Student: A histidine sits beside a proline in an interface loop of our target, a SnoaL-like domain-containing protein. What does a minibinder need there?

The target sequence: MQEEEAQAAIDTFLSAFNASADAYVTELLAQALTPDVLFWGPLGRSEGVAAVERFVLDMRRHPAGPGTMARVSAVDAPGEWARYRWGYTAPGDGLSLSGTDVVHLRDGRIDQMIVFAGDLTDAR

The starting binder: SPVDEEIVRKILEVIARSEQVDRRAAEEVAPLFDSLLELYRAHRALLAWYRANKGRLSPDEQERIDSMLFLIWLYLQQSPDFSPEEAERRLAQ

Predicted complex (target, then binder):
């Protein structure tokens, strides 16, 4: 139940990066996110679906992109929190990023999201 | 160009001394440039250098440079006054 709801919200969120037009990004994010979502993006904390939409649109417009977003792991959802890995890859010599997101679910939608882009440095 | 080569050298130095290329590294790069136009030029220079050199870089080096390119881009887009189209026009002159 909760893992399936988490996966559905996560996959809807990730699909916004692949939308055929920017106009569909708003609809997909409204399905996936609560209006009051807290978003800890790569440059810091922001709030609300509009902030996440700005981030998605900015990423879609990167000069080395646009890429294709894919979830590359199972969703691990031991409760109201979930984690998953993602890849964002543009063809050729374009952008190639990966990372891990941690999300919190409320009523089948994401209300908190933390993006960890890239790999961590190995311990010494 | 020599100016672009110096820009790239400055950014690569930040990447090299950073434990991780994250928000803190991007915040170290942004003030090296006097304006959003100069930061945009820096992004463009780094991207051009990366495309020319990517095949000689390790996977870790590639990830760090991809991360910096991504973070600088997001940094530029946070300003409501920034327009990549206008920046390209100014740099083409």

Tutor: Every structure and binding effect we discuss is computed, and none is measured.

Student: In the first round, is D to E at binder position 66 favourable?

Tutor: It is predicted to be neutral, so the parent sequence, our best so far, stays. In helix 4, D66 lies against target L95, S96 and L97. The longer E keeps L95 and hydrogen-bonds to S96, with the same negative charge.

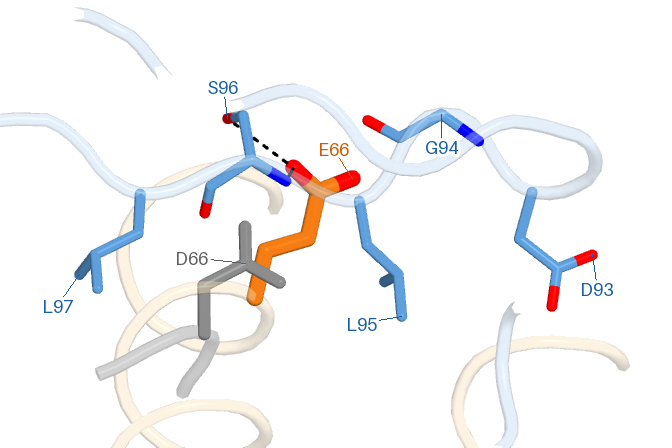
D to E at position 66 near target D93 through L97, with the old side chain gray, the new orange and target residues blue. Dashes in these pictures mark polar contacts in a single prediction; the text follows the consensus of the predictions, so the two can differ.

Student: Can I order W to R at position 73 without losing binding?

Tutor: No, predicted binding drops sharply. W73, in helix 4, rests against target R61, H62 and P63 and hydrogen-bonds to the D58 backbone. The variant cannot be placed reliably, perhaps because a flexible, charged chain cannot replace that broad ring.

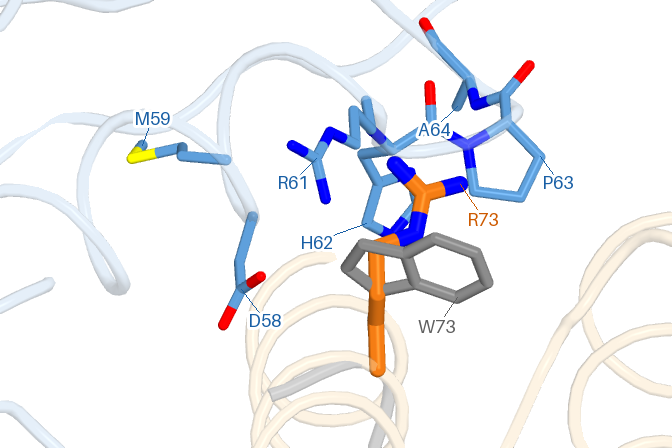
W to R at position 73, overlaid on the earlier pose, near target D58, R61, H62 and P63.

Student: Tell me whether K to E at position 54 affects binding.

Tutor: It seems to: modelled binding weakens greatly. Binder K54, in helix 3, donates a hydrogen bond to the target's G94 backbone. E cannot, and target D93 may repel it, though there is no dependable pose to check.

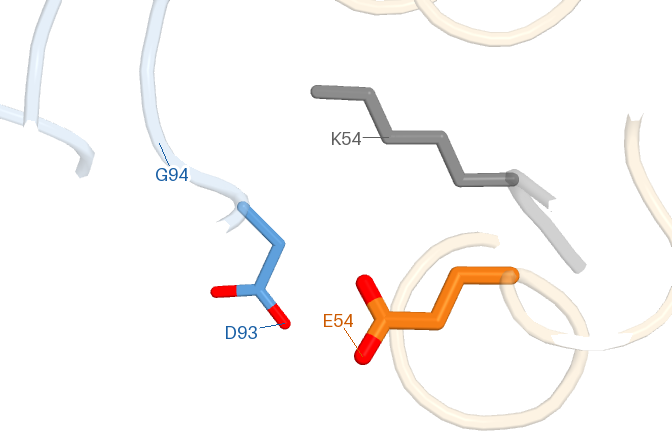
K to E at position 54 beside target D93 and G94.

Student: True or false: with W to Q at position 73, it binds less well.

Tutor: True, far less well in the prediction, and its placement is uncertain. Q can donate a hydrogen bond, but probably covers too little of target R61, H62 and P63.

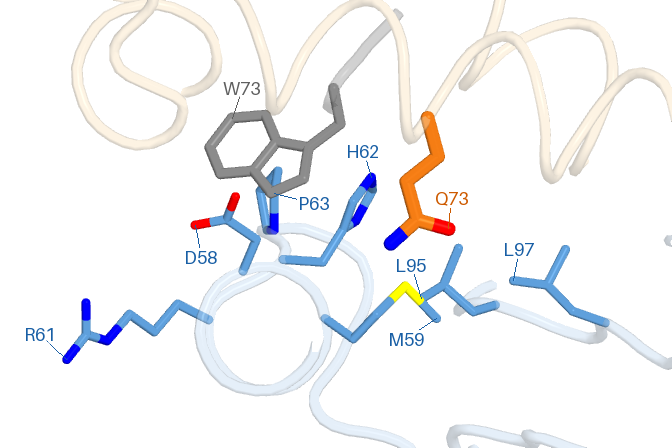
W to Q at position 73 near target D58, R61, H62 and P63.

Student: Does K to N at position 54 weaken or strengthen the association?

Tutor: It is predicted to weaken it greatly, leaving no trustworthy pose. N is uncharged, so repulsion cannot explain both substitutions. Lysine's reach toward target G94, or its positive charge, may matter.

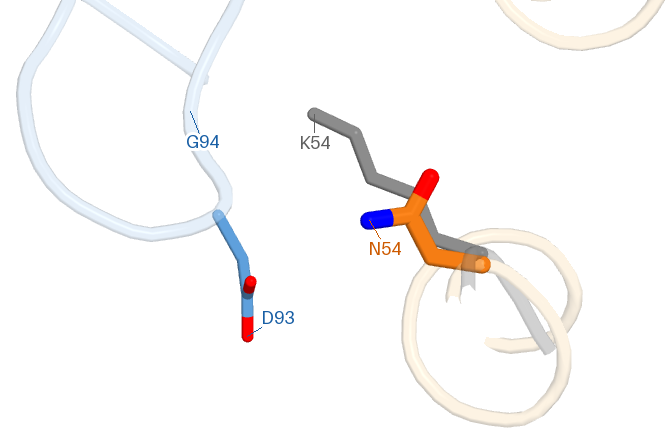
K to N at position 54, overlaid on the earlier pose, beside target D93 and G94.

Student: Is S to I at position 67 a favourable mutation?

Tutor: Yes, predicted binding improves, and I67 enters the parent sequence. In helix 4, S67 only grazes target L97, while I67 grazes A117 and G118 too. Extra nonpolar surface may help, but such faint contacts explain little.

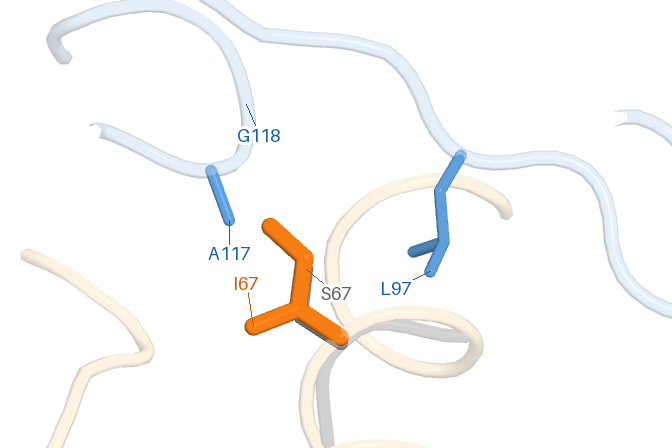
S to I at position 67 near target L97, A117 and G118.

Student: Can I order D to S at position 66 without risking binding?

Tutor: Yes, binding is expected to improve greatly, so S66 is carried forward. It keeps target L95 and L97 and hydrogen-bonds to the S96 backbone, while binder K54 gains contact with target D93. E makes that hydrogen bond without benefit, so being small and uncharged may be what counts.

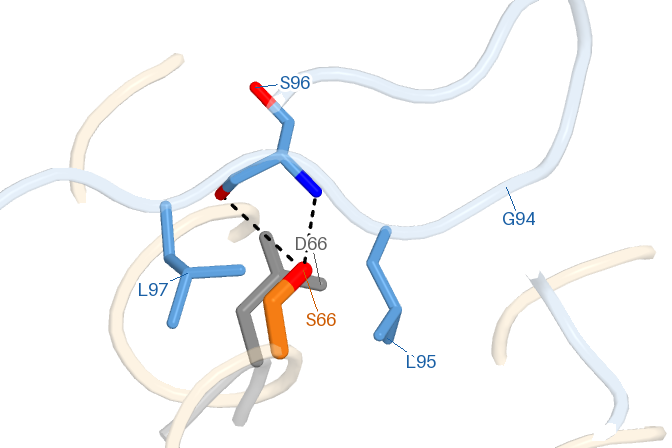
D to S at position 66 beside target L95, S96 and L97.

Student: Does Q to Y at position 78 affect binding?

Tutor: Not appreciably in the model, so Q stays. This helix 4 residue skims target L43 and R54. The larger ring settles against both, but more contact brings no evident gain.

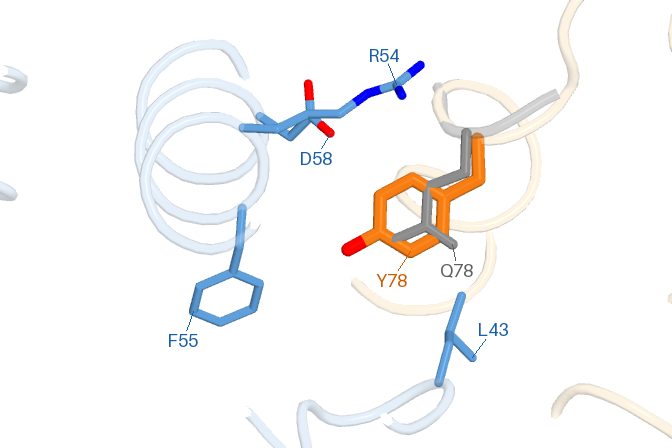
Q to Y at position 78 near target L43, R54, F55 and D58.

Student: True or false: Y to F at position 50 costs binding.

Tutor: False, it is predicted to bind about as well, and Y stays. Removing the hydroxyl in helix 3 loses a hydrogen bond to the target's G94 backbone, leaving light contact with D93, G94 and L95. That bond appears dispensable.

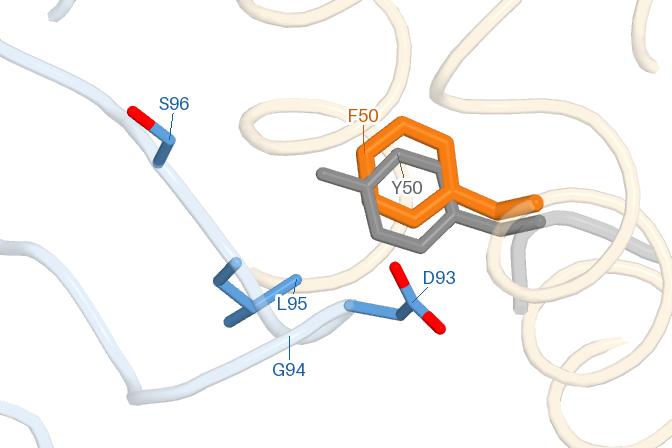
Y to F at position 50 beside target D93, G94 and L95.

Student: Does F to V at position 70 weaken or strengthen the association?

Tutor: It strengthens the predicted association, and V70 joins the parent sequence. From helix 4, F70 touches target F55 and M59, whereas V70 meets M59, L95 and L97. Binder L47, Y50 and L74 gain contact with target P63, G94 and M59 respectively, although binder H43 loses its packing against target H62. The smaller hydrophobic group may let the helices seat better.

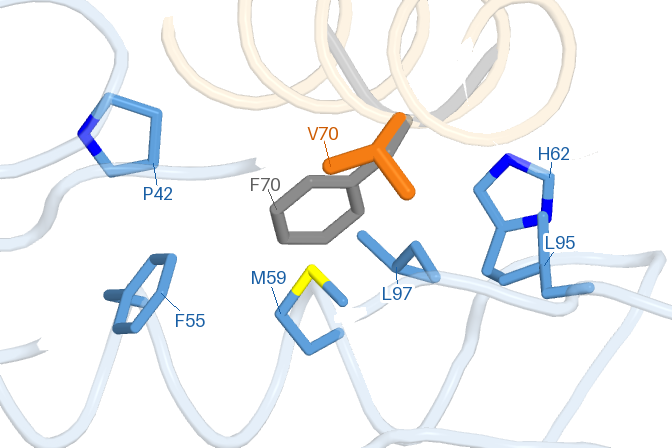
F to V at position 70 among target F55, M59, L95 and L97.

Student: On this parent sequence, is W to Q at position 73 favourable?

Tutor: No, computed binding is weaker, so W stays. This time there is a pose to inspect: Q keeps target H62 and P63 but loses R61 and the bond to the D58 backbone. That suggests the ring supplies both coverage and a well-placed donor.

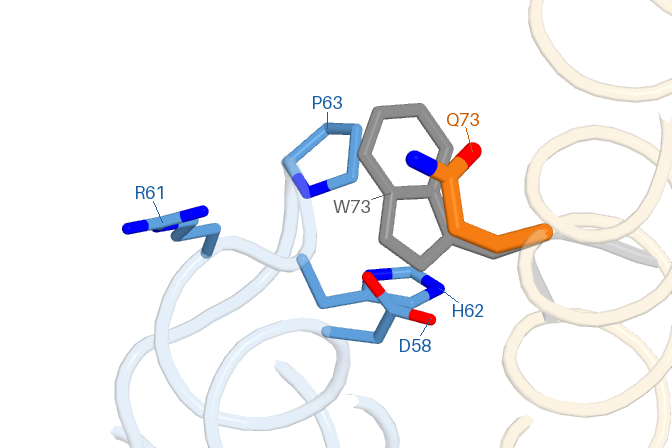
W to Q at position 73 beside target D58, R61, H62 and P63.

Student: Can I order R to V at position 23 and keep binding?

Tutor: Yes, binding is expected to hold steady, though the parent sequence retains R. Either side chain reaches target L43 from helix 2, so that contact probably needs only some hydrocarbon.

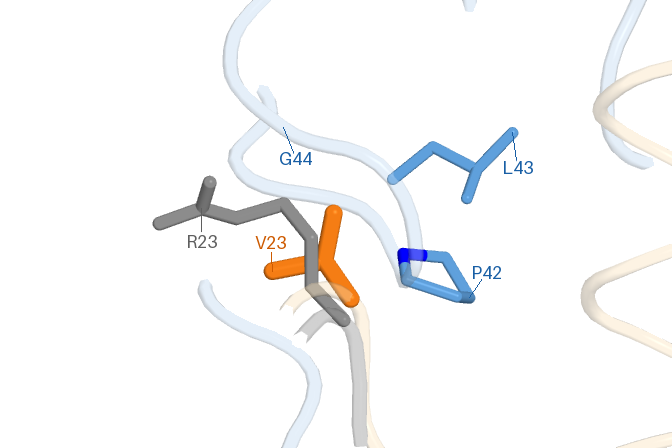
R to V at position 23 near target P42, L43 and G44.

Student: Tell me whether I to P at position 67 affects binding.

Tutor: It seems to: predicted binding falls steeply, so I stays. By this round I67 nestles against target L97 and A117, whereas P only brushes S96 and L97. Binder Y50 also loses its hold on target G94. Proline lacks a backbone amide hydrogen and may distort helix 4.

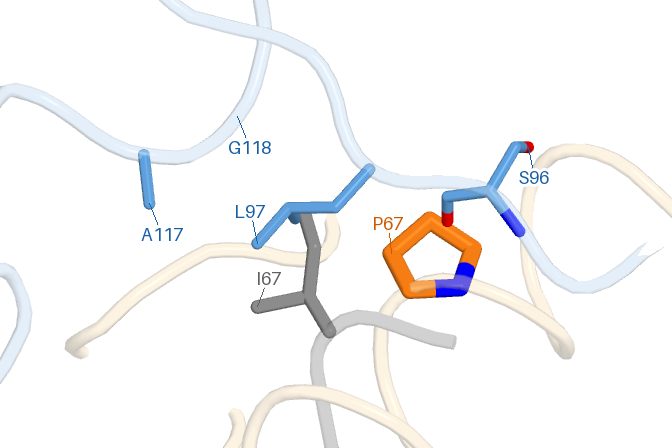
I to P at position 67 near target S96, L97, A117 and G118.

Student: True or false: with H to Y at position 43, binding suffers.

Tutor: False, modelled binding is about level, and H remains. From helix 3, either ring hydrogen-bonds to target H62 and touches P63. Y adds packing against H62, but binder L47 loses target P63 and A64, possibly cancelling any benefit.

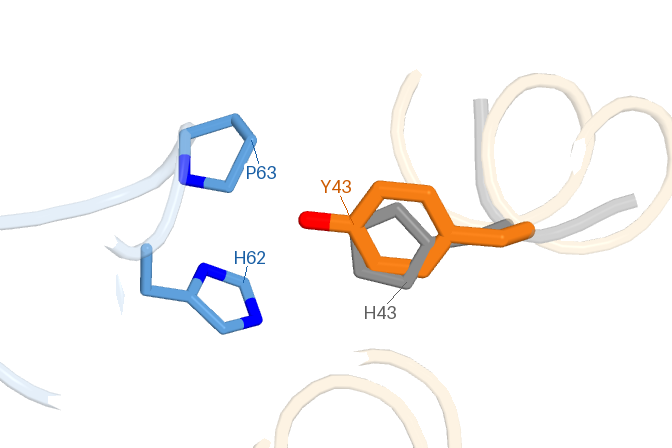
H to Y at position 43 beside target H62 and P63.

Student: Does S to R at position 66 weaken or strengthen the association?

Tutor: It weakens it in the prediction, so S stays. R keeps the bond to the target's S96 backbone but loses L97, and binder Y50 parts from target G94. Again, a small neutral residue seems to fit best beside this strand.

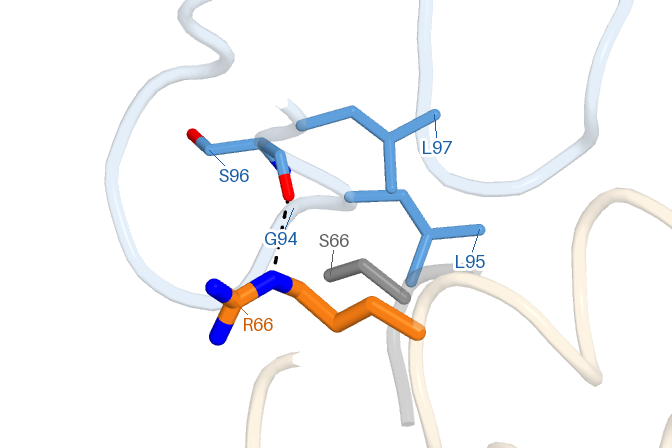
S to R at position 66 beside target G94 through L97.

Student: Is E to R at position 63 a favourable mutation?

Tutor: It is predicted to be neither favourable nor harmful, so E stays. In helix 4, E63 hydrogen-bonds to target S98 but sits near the similarly charged D119. R forms a salt bridge with D119 and keeps L97 while giving up S98, perhaps an even trade.

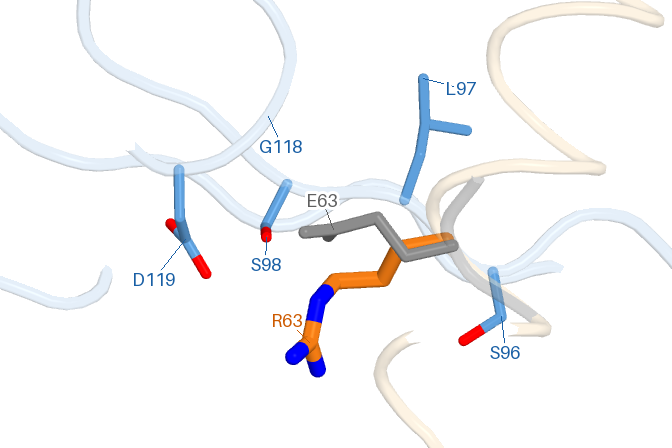
E to R at position 63 near target L97, S98 and D119.

Student: Which design ranks best overall?

Tutor: The one combining S to I at position 67, D to S at position 66 and F to V at position 70. Its predicted binding is far better than the start's, with a confidently modelled interface.

Its sequence: SPVDEEIVRKILEVIARSEQVDRRAAEEVAPLFDSLLELYRAHRALLAWYRANKGRLSPDEQERISIMLVLIWLYLQQSPDFSPEEAERRLAQ

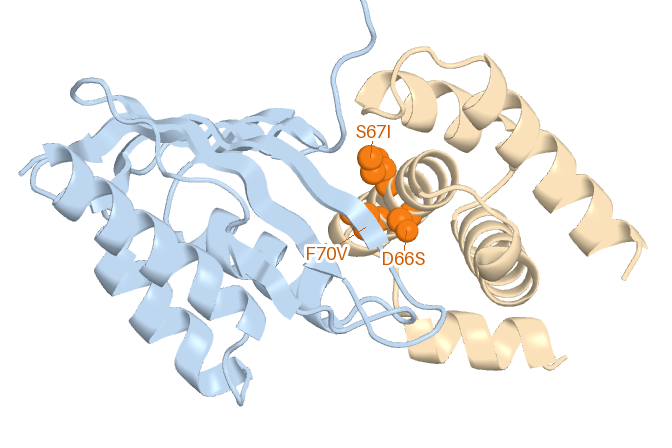
The final complex, with the target pale blue, the binder pale orange and side chains that differ from the start as orange spheres.

Student: So what does this target want from a binder?

Tutor: The predictions favour an interface carried by helix 4, with support from helix 3. They prefer the broad ring of W73 against target R61, H62 and P63, and long, positive K54 at the target's G92 to G94 loop. Beside target L95 to L97, they favour small, neutral S66, hydrophobic I67 and compact V70. Binder L71 and L74 cover target P42 and L43, though no mutation tests them.

The substitutions at binder positions 23, 43, 50, 63 and 78 make little predicted difference, even with added packing or a salt bridge. The predictions argue against R or Q at 73, E or N at 54, charged residues at 66, bulky F at 70 and proline at 67.